# Fitting a minibinder to a DUF123 domain

An exposed strand edge offers backbone hydrogen bonds, but water can satisfy those too. A binder has to match the surrounding side chains as well, and on this archaeal DUF123 domain-containing protein they were a mixture of aliphatic, aromatic and positively charged groups. The problem was how to distribute oily and polar residues across a 65-residue partner.

Target sequence: MERGTYILILRVTKSRRVNVGSLGYVTLTPGYYFYVGSGKRGVNHRIRRHFARKKKPHWHIDYVTTASDVYPIGYLYVPLFVEEDLARCLSRNLSFLKGFGCSDSRAPSHMFYSDDLKRGLSAIKEALTTVVRKSLSRGETYAN

Starting binder: MKKVKTIDGKELELTEDIDLDDGEIALVEAEDGSLVFIKSYNGKKYVADASDDSFDLEEFVFKPL

A model of the two together, with the target as the first chain:
């Protein structure tokens, strides 16, 4: 997994107010968060970084993954560059942290929330399959 | 690994060879146009058709198969 899009799955066990750098304070609600990210190099290293508990924050996500009561519990990978399309699709169907991870994106957020894991992942599945089919129908190639 | 069999026994060929470490999950296209989730767990690959009515992504990600 070097190139493409990924979704990081987080469990939040207690309400936390977290200072997310330039975004300011964000309240994390107990439940599940789904972070949409991508990489042109080293997607597997980025995912491993998200699972590290001690790191110097660089991205908005780093402030969240190092917070107390926040646990990376899994991820999904797609070998296509569909991050923005996926984030825009998810923003229609899930609650989200406004402005999170959006420095170069027209999506309203790249961080999505559900209080129920099964419902959250059902929405993720539907969005992923829609966006991937659309990307492939346009002749886009896998990011190998 | 291009030739795979789904949990319910359907044989498929992936359009791309994909290398997954243990615990990794990906969504890819098969040669027949199907989208499939692939999971590596305990040295084995598990494949599910994303459009299968009985498919549950939460169970696929978090539960043993």
């Amino acid at each position: 997994m070097e190139r493409g899009t990924y979704i990081l799955i987080l469990r939040v066990t207690k309400s936390r107010r977290v200072n997310v750098g330039s975004l300011g304070y964000v309240t994390l609600t107990p439940g599940y968060y789904f972070y949409v990210g991508s990489g042109k190099r080293g997607v597997n290293h980025r995912i491993r970084r998200h699972f590290a508990r001690k790191k110097k924050p660089h991205w908005h996500i780093d402030y969240v993954t190092t917070a107390s009561d926040v646990y990376p519990i899994g991820y999904l990978y797609v070998p296509l560059f569909v991050e923005e399309d996926l984030a825009r699709c998810l923003s229609r169907n899930l609650s989200f942290l406004k402005g999170f991870g959006c420095s170069d994106s027209r999506a309203p957020s790249h961080m999505f929330y559900s209080d129920d894991l099964k419902r959250g992942l059902s929405a993720i599945k539907e969005a992923l399959t829609t966006v991937v089919r659309k990307s492939l129908s346009r002749g886009e190639t896998y990011a190998n | 690994m291009k030739k795979v069999k789904t949990i319910d026994g359907k044989e498929l060929e992936l359009t791309e060879d994909i290398d997954l470490d243990d615990g990794e999950i990906a969504l890819v296209e098969a040669e027949d146009g199907s989208l499939v989730f692939i999971k590596s767990y305990n040295g084995k690959k598990y494949v599910a058709d994303a459009s299968d009515d009985s498919f549950d992504l939460e169970e696929f990600v978090f539960k043993p198969l």

All structures and outcomes described here are model predictions, untested by experiment.

Initially, the binder's third strand paired with the target backbone at Y77, its fourth strand lay against the target helix bearing K125 and V132, and its own helix covered the target's L117 and L121. Each variant was built on, and compared with, the best design so far, called the template.

## E58V and E59D

This variant ranked worse than the starting design. Both glutamates sat in the binder's helix and formed salt bridges with target K118. V58 still touched target L117, K118 and L121 but had no charge, while the shorter D59 made no steady contact. The binder's L57 and F62 also lost some packing. Lost charge pairing or valine's poor helix propensity may have contributed, but the causes could not be separated. The template was unchanged.

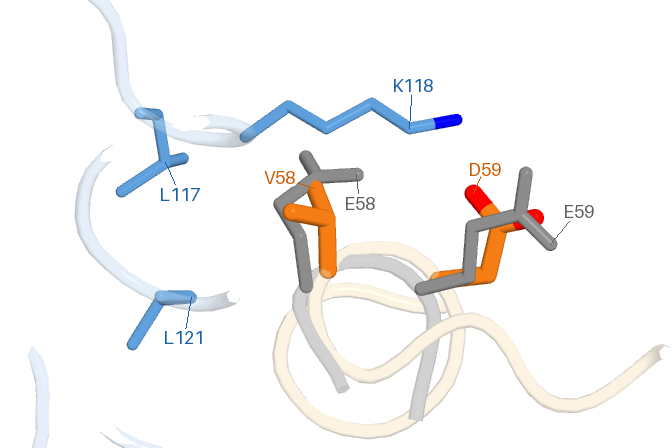
E58V and E59D near target L117, K118 and L121, with old side chains in gray, new ones in orange and target residues in blue. Throughout, dashed lines are the polar contacts of just the one model drawn; the discussion ignores those that don't recur across predictions.

## E24A and E58A

Predicted affinity stayed about the same. In the third strand, A24 touched target M1 and Y75 as glutamate had. A58 gave up the K118 salt bridge and the L117 contact but remained against target K118 and L121. That bridge therefore appeared dispensable, at least with helix-friendly alanine in its place. Neither mutation was kept.

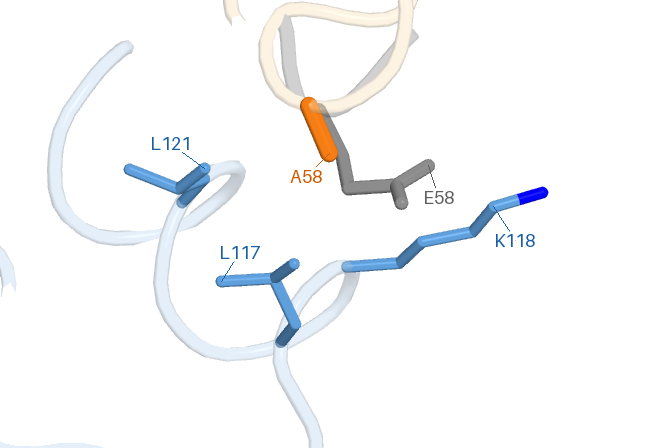
E58A beside target L117, K118 and L121.

## I25V and E29V

The pair ranked better and became the template. Both positions lay in the third strand. V25 preserved the packing against target L76 and the backbone pairing with Y77. V29 still touched target L136, although a backbone hydrogen bond to Y142 disappeared. Valine favors strands and plausibly suited a leucine neighbor better than glutamate did, but no new contact explained the gain, and neither mutation was tested alone.

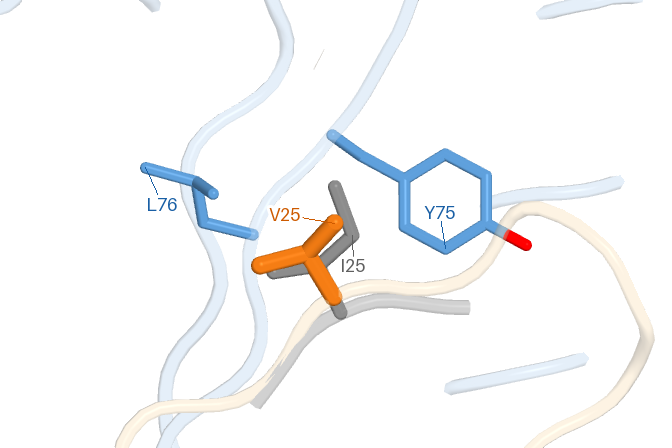
I25V beside target Y75 and L76.

## L27R and L35Q

Together these ranked far worse and were discarded. The binder's L27 had packed against target L128 and V132, while L35, in the fourth strand, had covered T129, V132 and R133. With arginine and glutamine there, no reliable complex was predicted. Burying charged and polar groups against a largely nonpolar helix face was probably too costly.

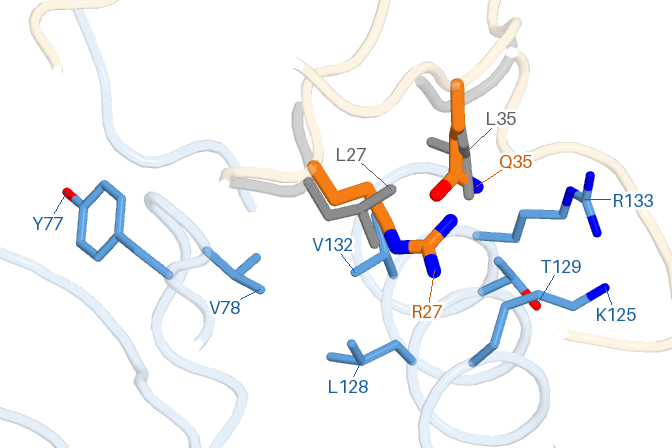
L27R and L35Q, superimposed on the template's pose, with target Y77, L128, T129, V132 and R133.

## E59T and V61L

These helix mutations left the ranking essentially level, so the template stood. Binder V61 had only grazed target L76, whereas leucine packed against both L76 and L121. T59 lost its salt bridge to target K118, as did the binder's D56 and E58. Extra packing may have offset the loss, or those bridges may have contributed little.

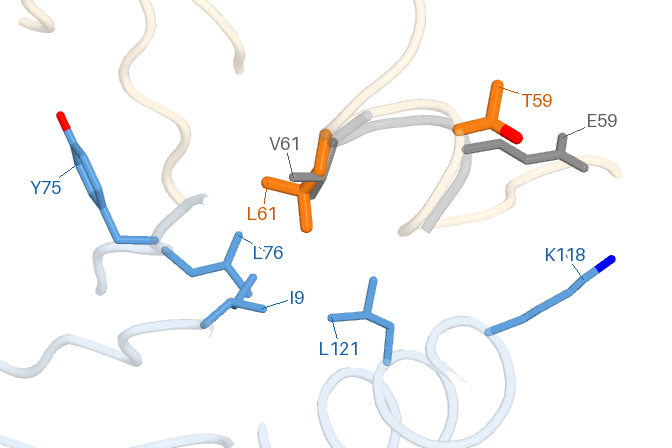
V61L and E59T among target I9, Y75, L76, K118 and L121.

## A26V, L57E and E58V

Predicted affinity fell sharply, and the variant was dropped. In the template, strand residue A26 rested on target Y77, helix residue L57 on L76, L121 and K125, and E58 paired with K118. The variant had no dependable binding pose. E58V had appeared earlier with a milder penalty, which cast suspicion on placing a carboxylate among leucines at position 57, though crowding by V26 was also possible.

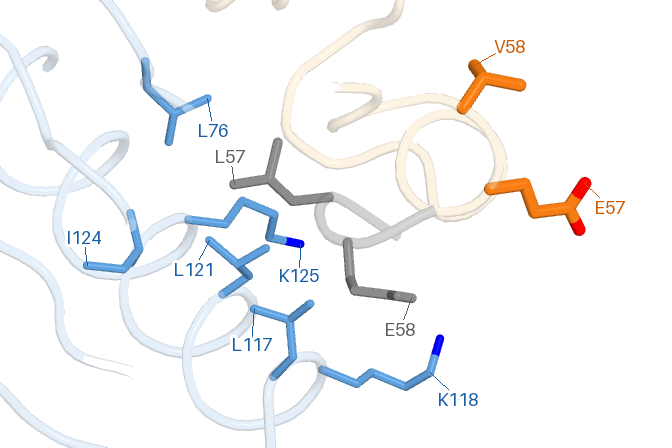
E58V and L57E, overlaid on the template's pose, near target L76, L117, K118, L121, I124 and K125.

## L35E and F37M

This pair was expected to hurt severely and was not retained. Both mutations altered the fourth strand, where L35 had covered target T129, V132 and R133, and F37 had met K125 and L128. The complex could no longer be modelled with confidence. This second polar replacement of L35 suggested a need for nonpolar contact there, even beside an arginine, although losing the F37 ring may also have mattered.

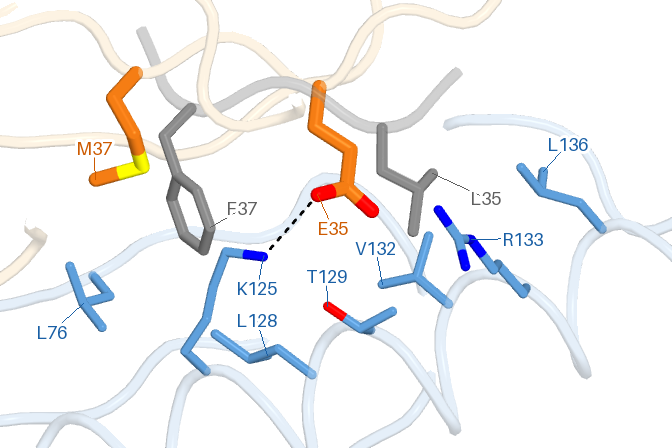
L35E and F37M facing target L76, K125, L128, T129, V132, R133 and L136.

## D19I and V61N

The variant ranked far below the template, which was kept. Binder loop residue D19 had barely reached target M1, and V61 had only brushed L76. Such slight contacts did little to explain why no convincing pose remained. Asparagine may have disturbed the binder's helix or been too polar for its surroundings, and removing D19 may have altered the loop.

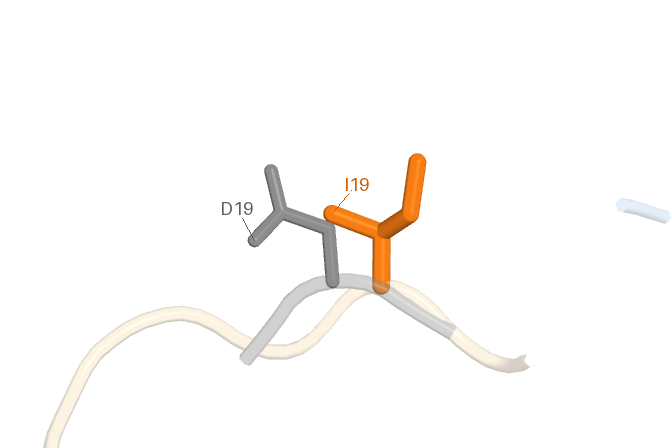
D19I, with no target residue close enough to be drawn.

## V29I and F62N

These mutations were expected to reduce affinity greatly and were rejected. V29 had touched target L136, and F62 had extended from the binder's helix into a hydrophobic cluster of target I9, I73, L117 and L121. The variant's placement was uncertain. Since V29I added just one methylene group, exchanging the aromatic ring for a small polar amide was the likelier cause.

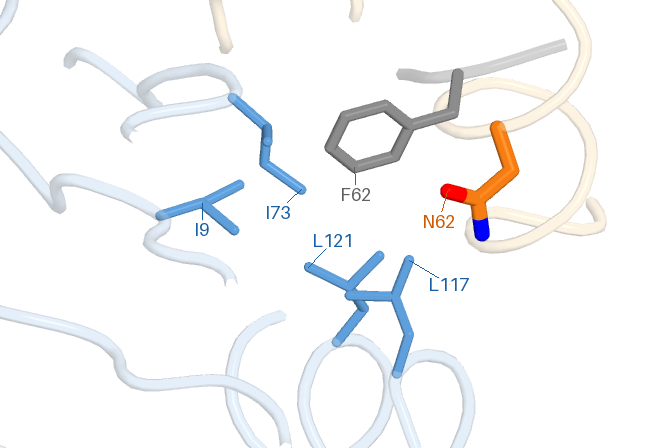
F62N among target I9, I73, L117 and L121.

## A50E and F62Y

Predicted affinity dropped steeply, leaving the template in place. Binder loop residue A50 had lain at the margin of target K125 and T129, while F62 had occupied the hydrophobic cluster. No trustworthy pose emerged. Tyrosine retained the ring but added a hydroxyl that the cluster may have been unable to accommodate, consistent with F62N. A larger, charged residue at position 50 could also have been responsible.

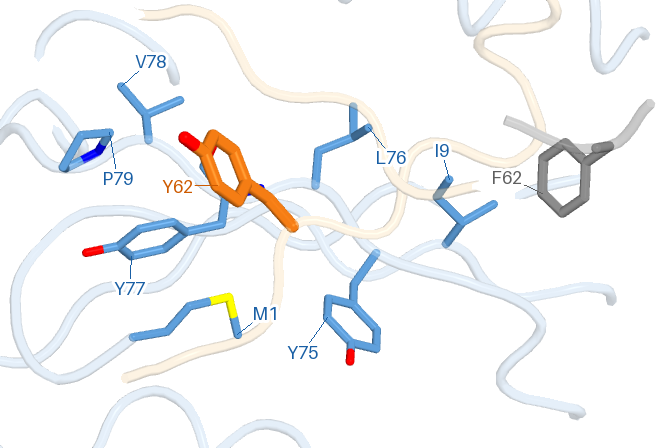
F62Y, laid onto the template's pose, with target M1, I9, Y75, L76, Y77, V78 and P79.

## E16D and L27Y

This variant ranked about level with the template and was not adopted. In a binder loop, D16 only skimmed target Y142, like glutamate before it. Y27 kept the backbone pairing with target Y77 and the packing on L128 and V132, and added a hydrogen bond to T129, while the binder's L35 lost contact with V132. Position 27 thus tolerated a ring, perhaps because it preserved nonpolar contact and its hydroxyl found a partner.

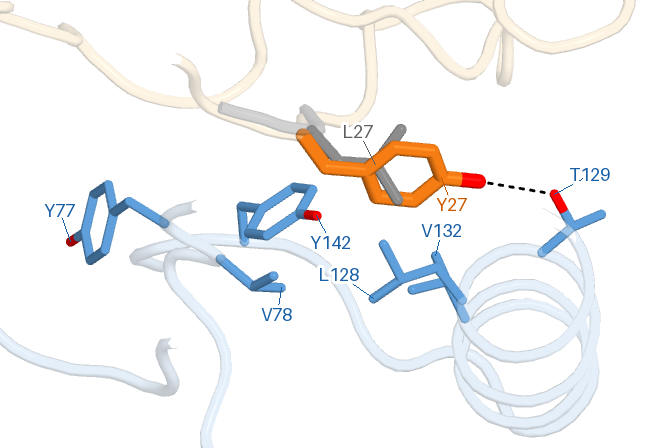
L27Y beside target Y77, V78, L128, T129, V132 and Y142.

## E16R and L65Q

Predicted affinity rose, and both mutations entered the template. Where E16 had scarcely touched target Y142, R16 packed against it. Arginine's long chain and flat, cationic end suit an aromatic ring better than either acidic residue does. The binder's terminal position 65 had no steady target contact before or after, making E16R the more plausible, though unproven, source of the gain.

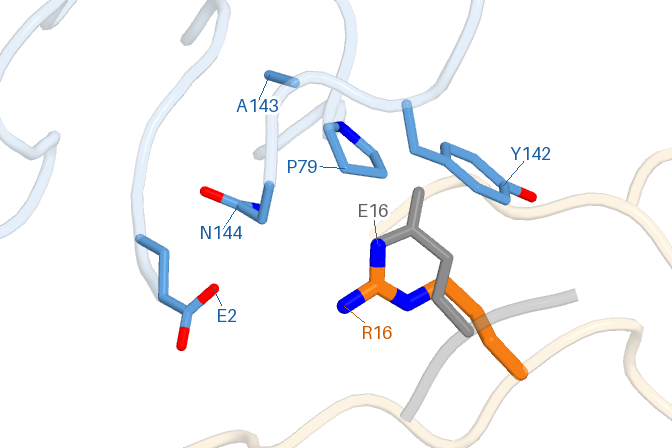
E16R near target E2, P79, Y142, A143 and N144.

## I7K and V61M

This combination was expected to enhance affinity and was carried forward. Binder loop position 7 stayed clear of the target. M61, however, turned valine's marginal contact with target L76 into packing against I9, Y75, L76 and L121, and binder R16 gained a hydrogen bond to the target's N144 backbone. Flexible methionine seemed to fill space that leucine had only partly reached, although I7K may have helped indirectly.

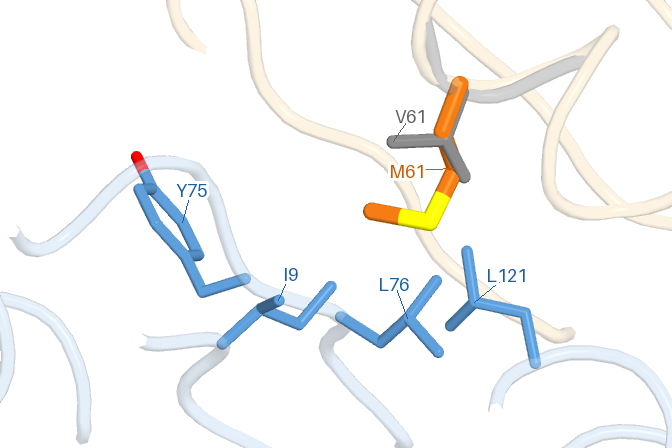
V61M among target I9, Y75, L76 and L121.

## E24P and K63N

The variant ranked worse, so neither mutation was kept. Binder E24 had touched target M1 and Y75 and hydrogen-bonded to Y75. Of these, proline retained only the Y75 packing. Binder V25 gained backbone pairing with Y75, but I18 lost contact with target Y77. Loop position 63 made no steady contact in either form, and the contacts did not reveal which mutation carried the cost.

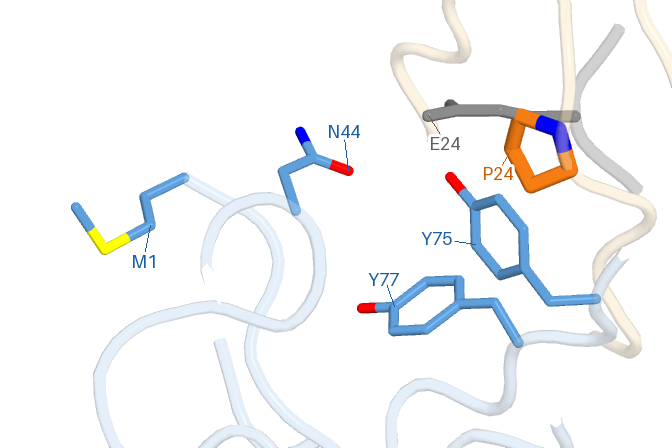
E24P near target M1, N44, Y75 and Y77.

## L12F, T15K and Y41L

The triple mutant ranked better and replaced the template. Binder positions 12 and 41, in the second and fourth strands, had no steady target contact before or after, and the loop mutation T15K removed a hydrogen bond to target Y142. The contacts did not account for the improvement, which may have arisen within the binder's own fold.

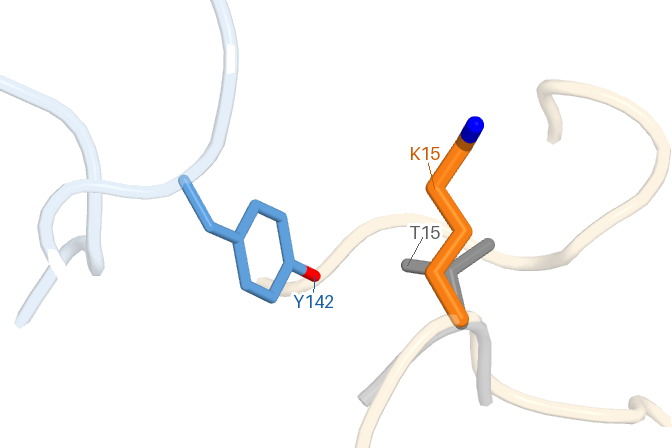
T15K beside target Y142.

## E24P and K45V

Predicted affinity fell substantially, and the template was retained. P24 removed a like-charge approach to target E2 and packed on Y75 and Y77, but lost the Y75 hydrogen bond. Position 45, in the binder's fifth strand, had no steady target contact. Other contacts shifted, with binder V29 leaving target Y142, F37 leaving L76 and E58 losing its K118 bridge. None clearly explained so large a penalty.

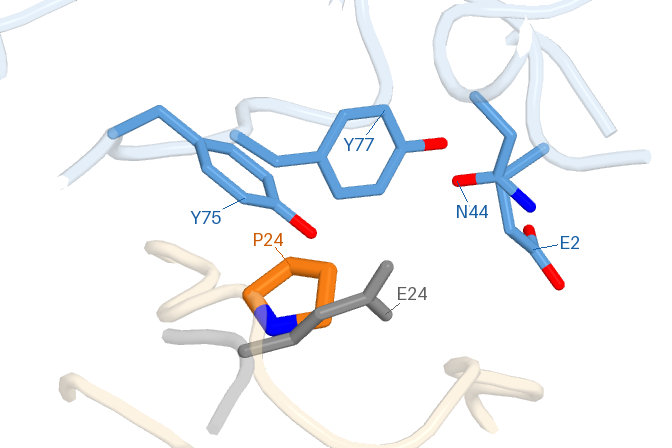
E24P with target E2, N44, Y75 and Y77.

## E24P and S51D

This pairing made little difference to the ranking and was not kept. P24 again traded the hydrogen bond to target Y75 for relief from E2, and binder V25 paired with the Y75 backbone. In a binder loop, D51 converted serine's faint contact with target R133 into a salt bridge. That bridge may have offset a cost of proline, or the earlier penalties may have come from K63N and K45V.

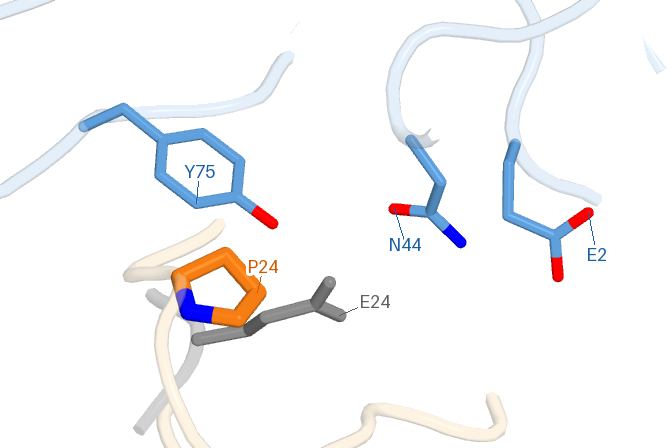
E24P alongside target E2, N44 and Y75.

## What the target favors

The best design carried I7K, L12F, T15K, E16R, I25V, E29V, Y41L, V61M and L65Q. It ranked far better than the start, with a confidently predicted interface.

Final binder: MKKVKTKDGKEFELKRDIDLDDGEVALVVAEDGSLVFIKSLNGKKYVADASDDSFDLEEFMFKPQ

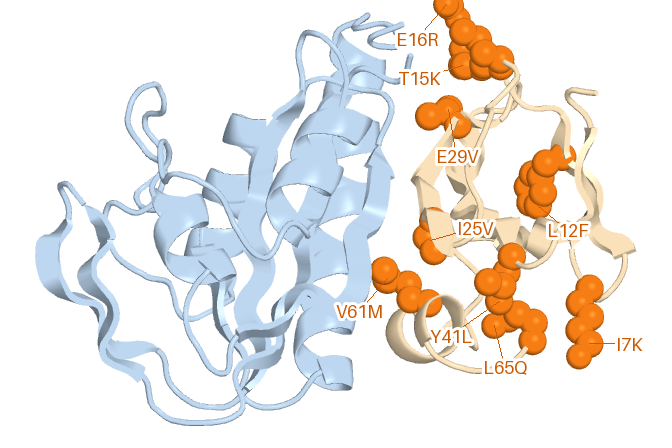
The final complex, with the target in pale blue, the binder in pale orange and side chains that differ from the start as orange spheres.

The predictions favored a paired strand flanked by nonpolar packing. Binder positions 25 and 27 supplied backbone hydrogen bonds to target Y77, with valine suiting positions 25 and 29, and leucine or tyrosine position 27. L35 and F37 covered the target helix from K125 to R133. In the binder's helix, L57, a long flexible M61 and an unhydroxylated F62 covered the patch around target I9 and L121. At the rim, arginine at position 16 suited target Y142.

Salt bridges to target K118 appeared more negotiable, and no variant with proline at position 24 improved the ranking. Above all, the predictions argued against charged or amide side chains at binder positions 27, 35, 57, 61 and 62, although each was tried only alongside other mutations.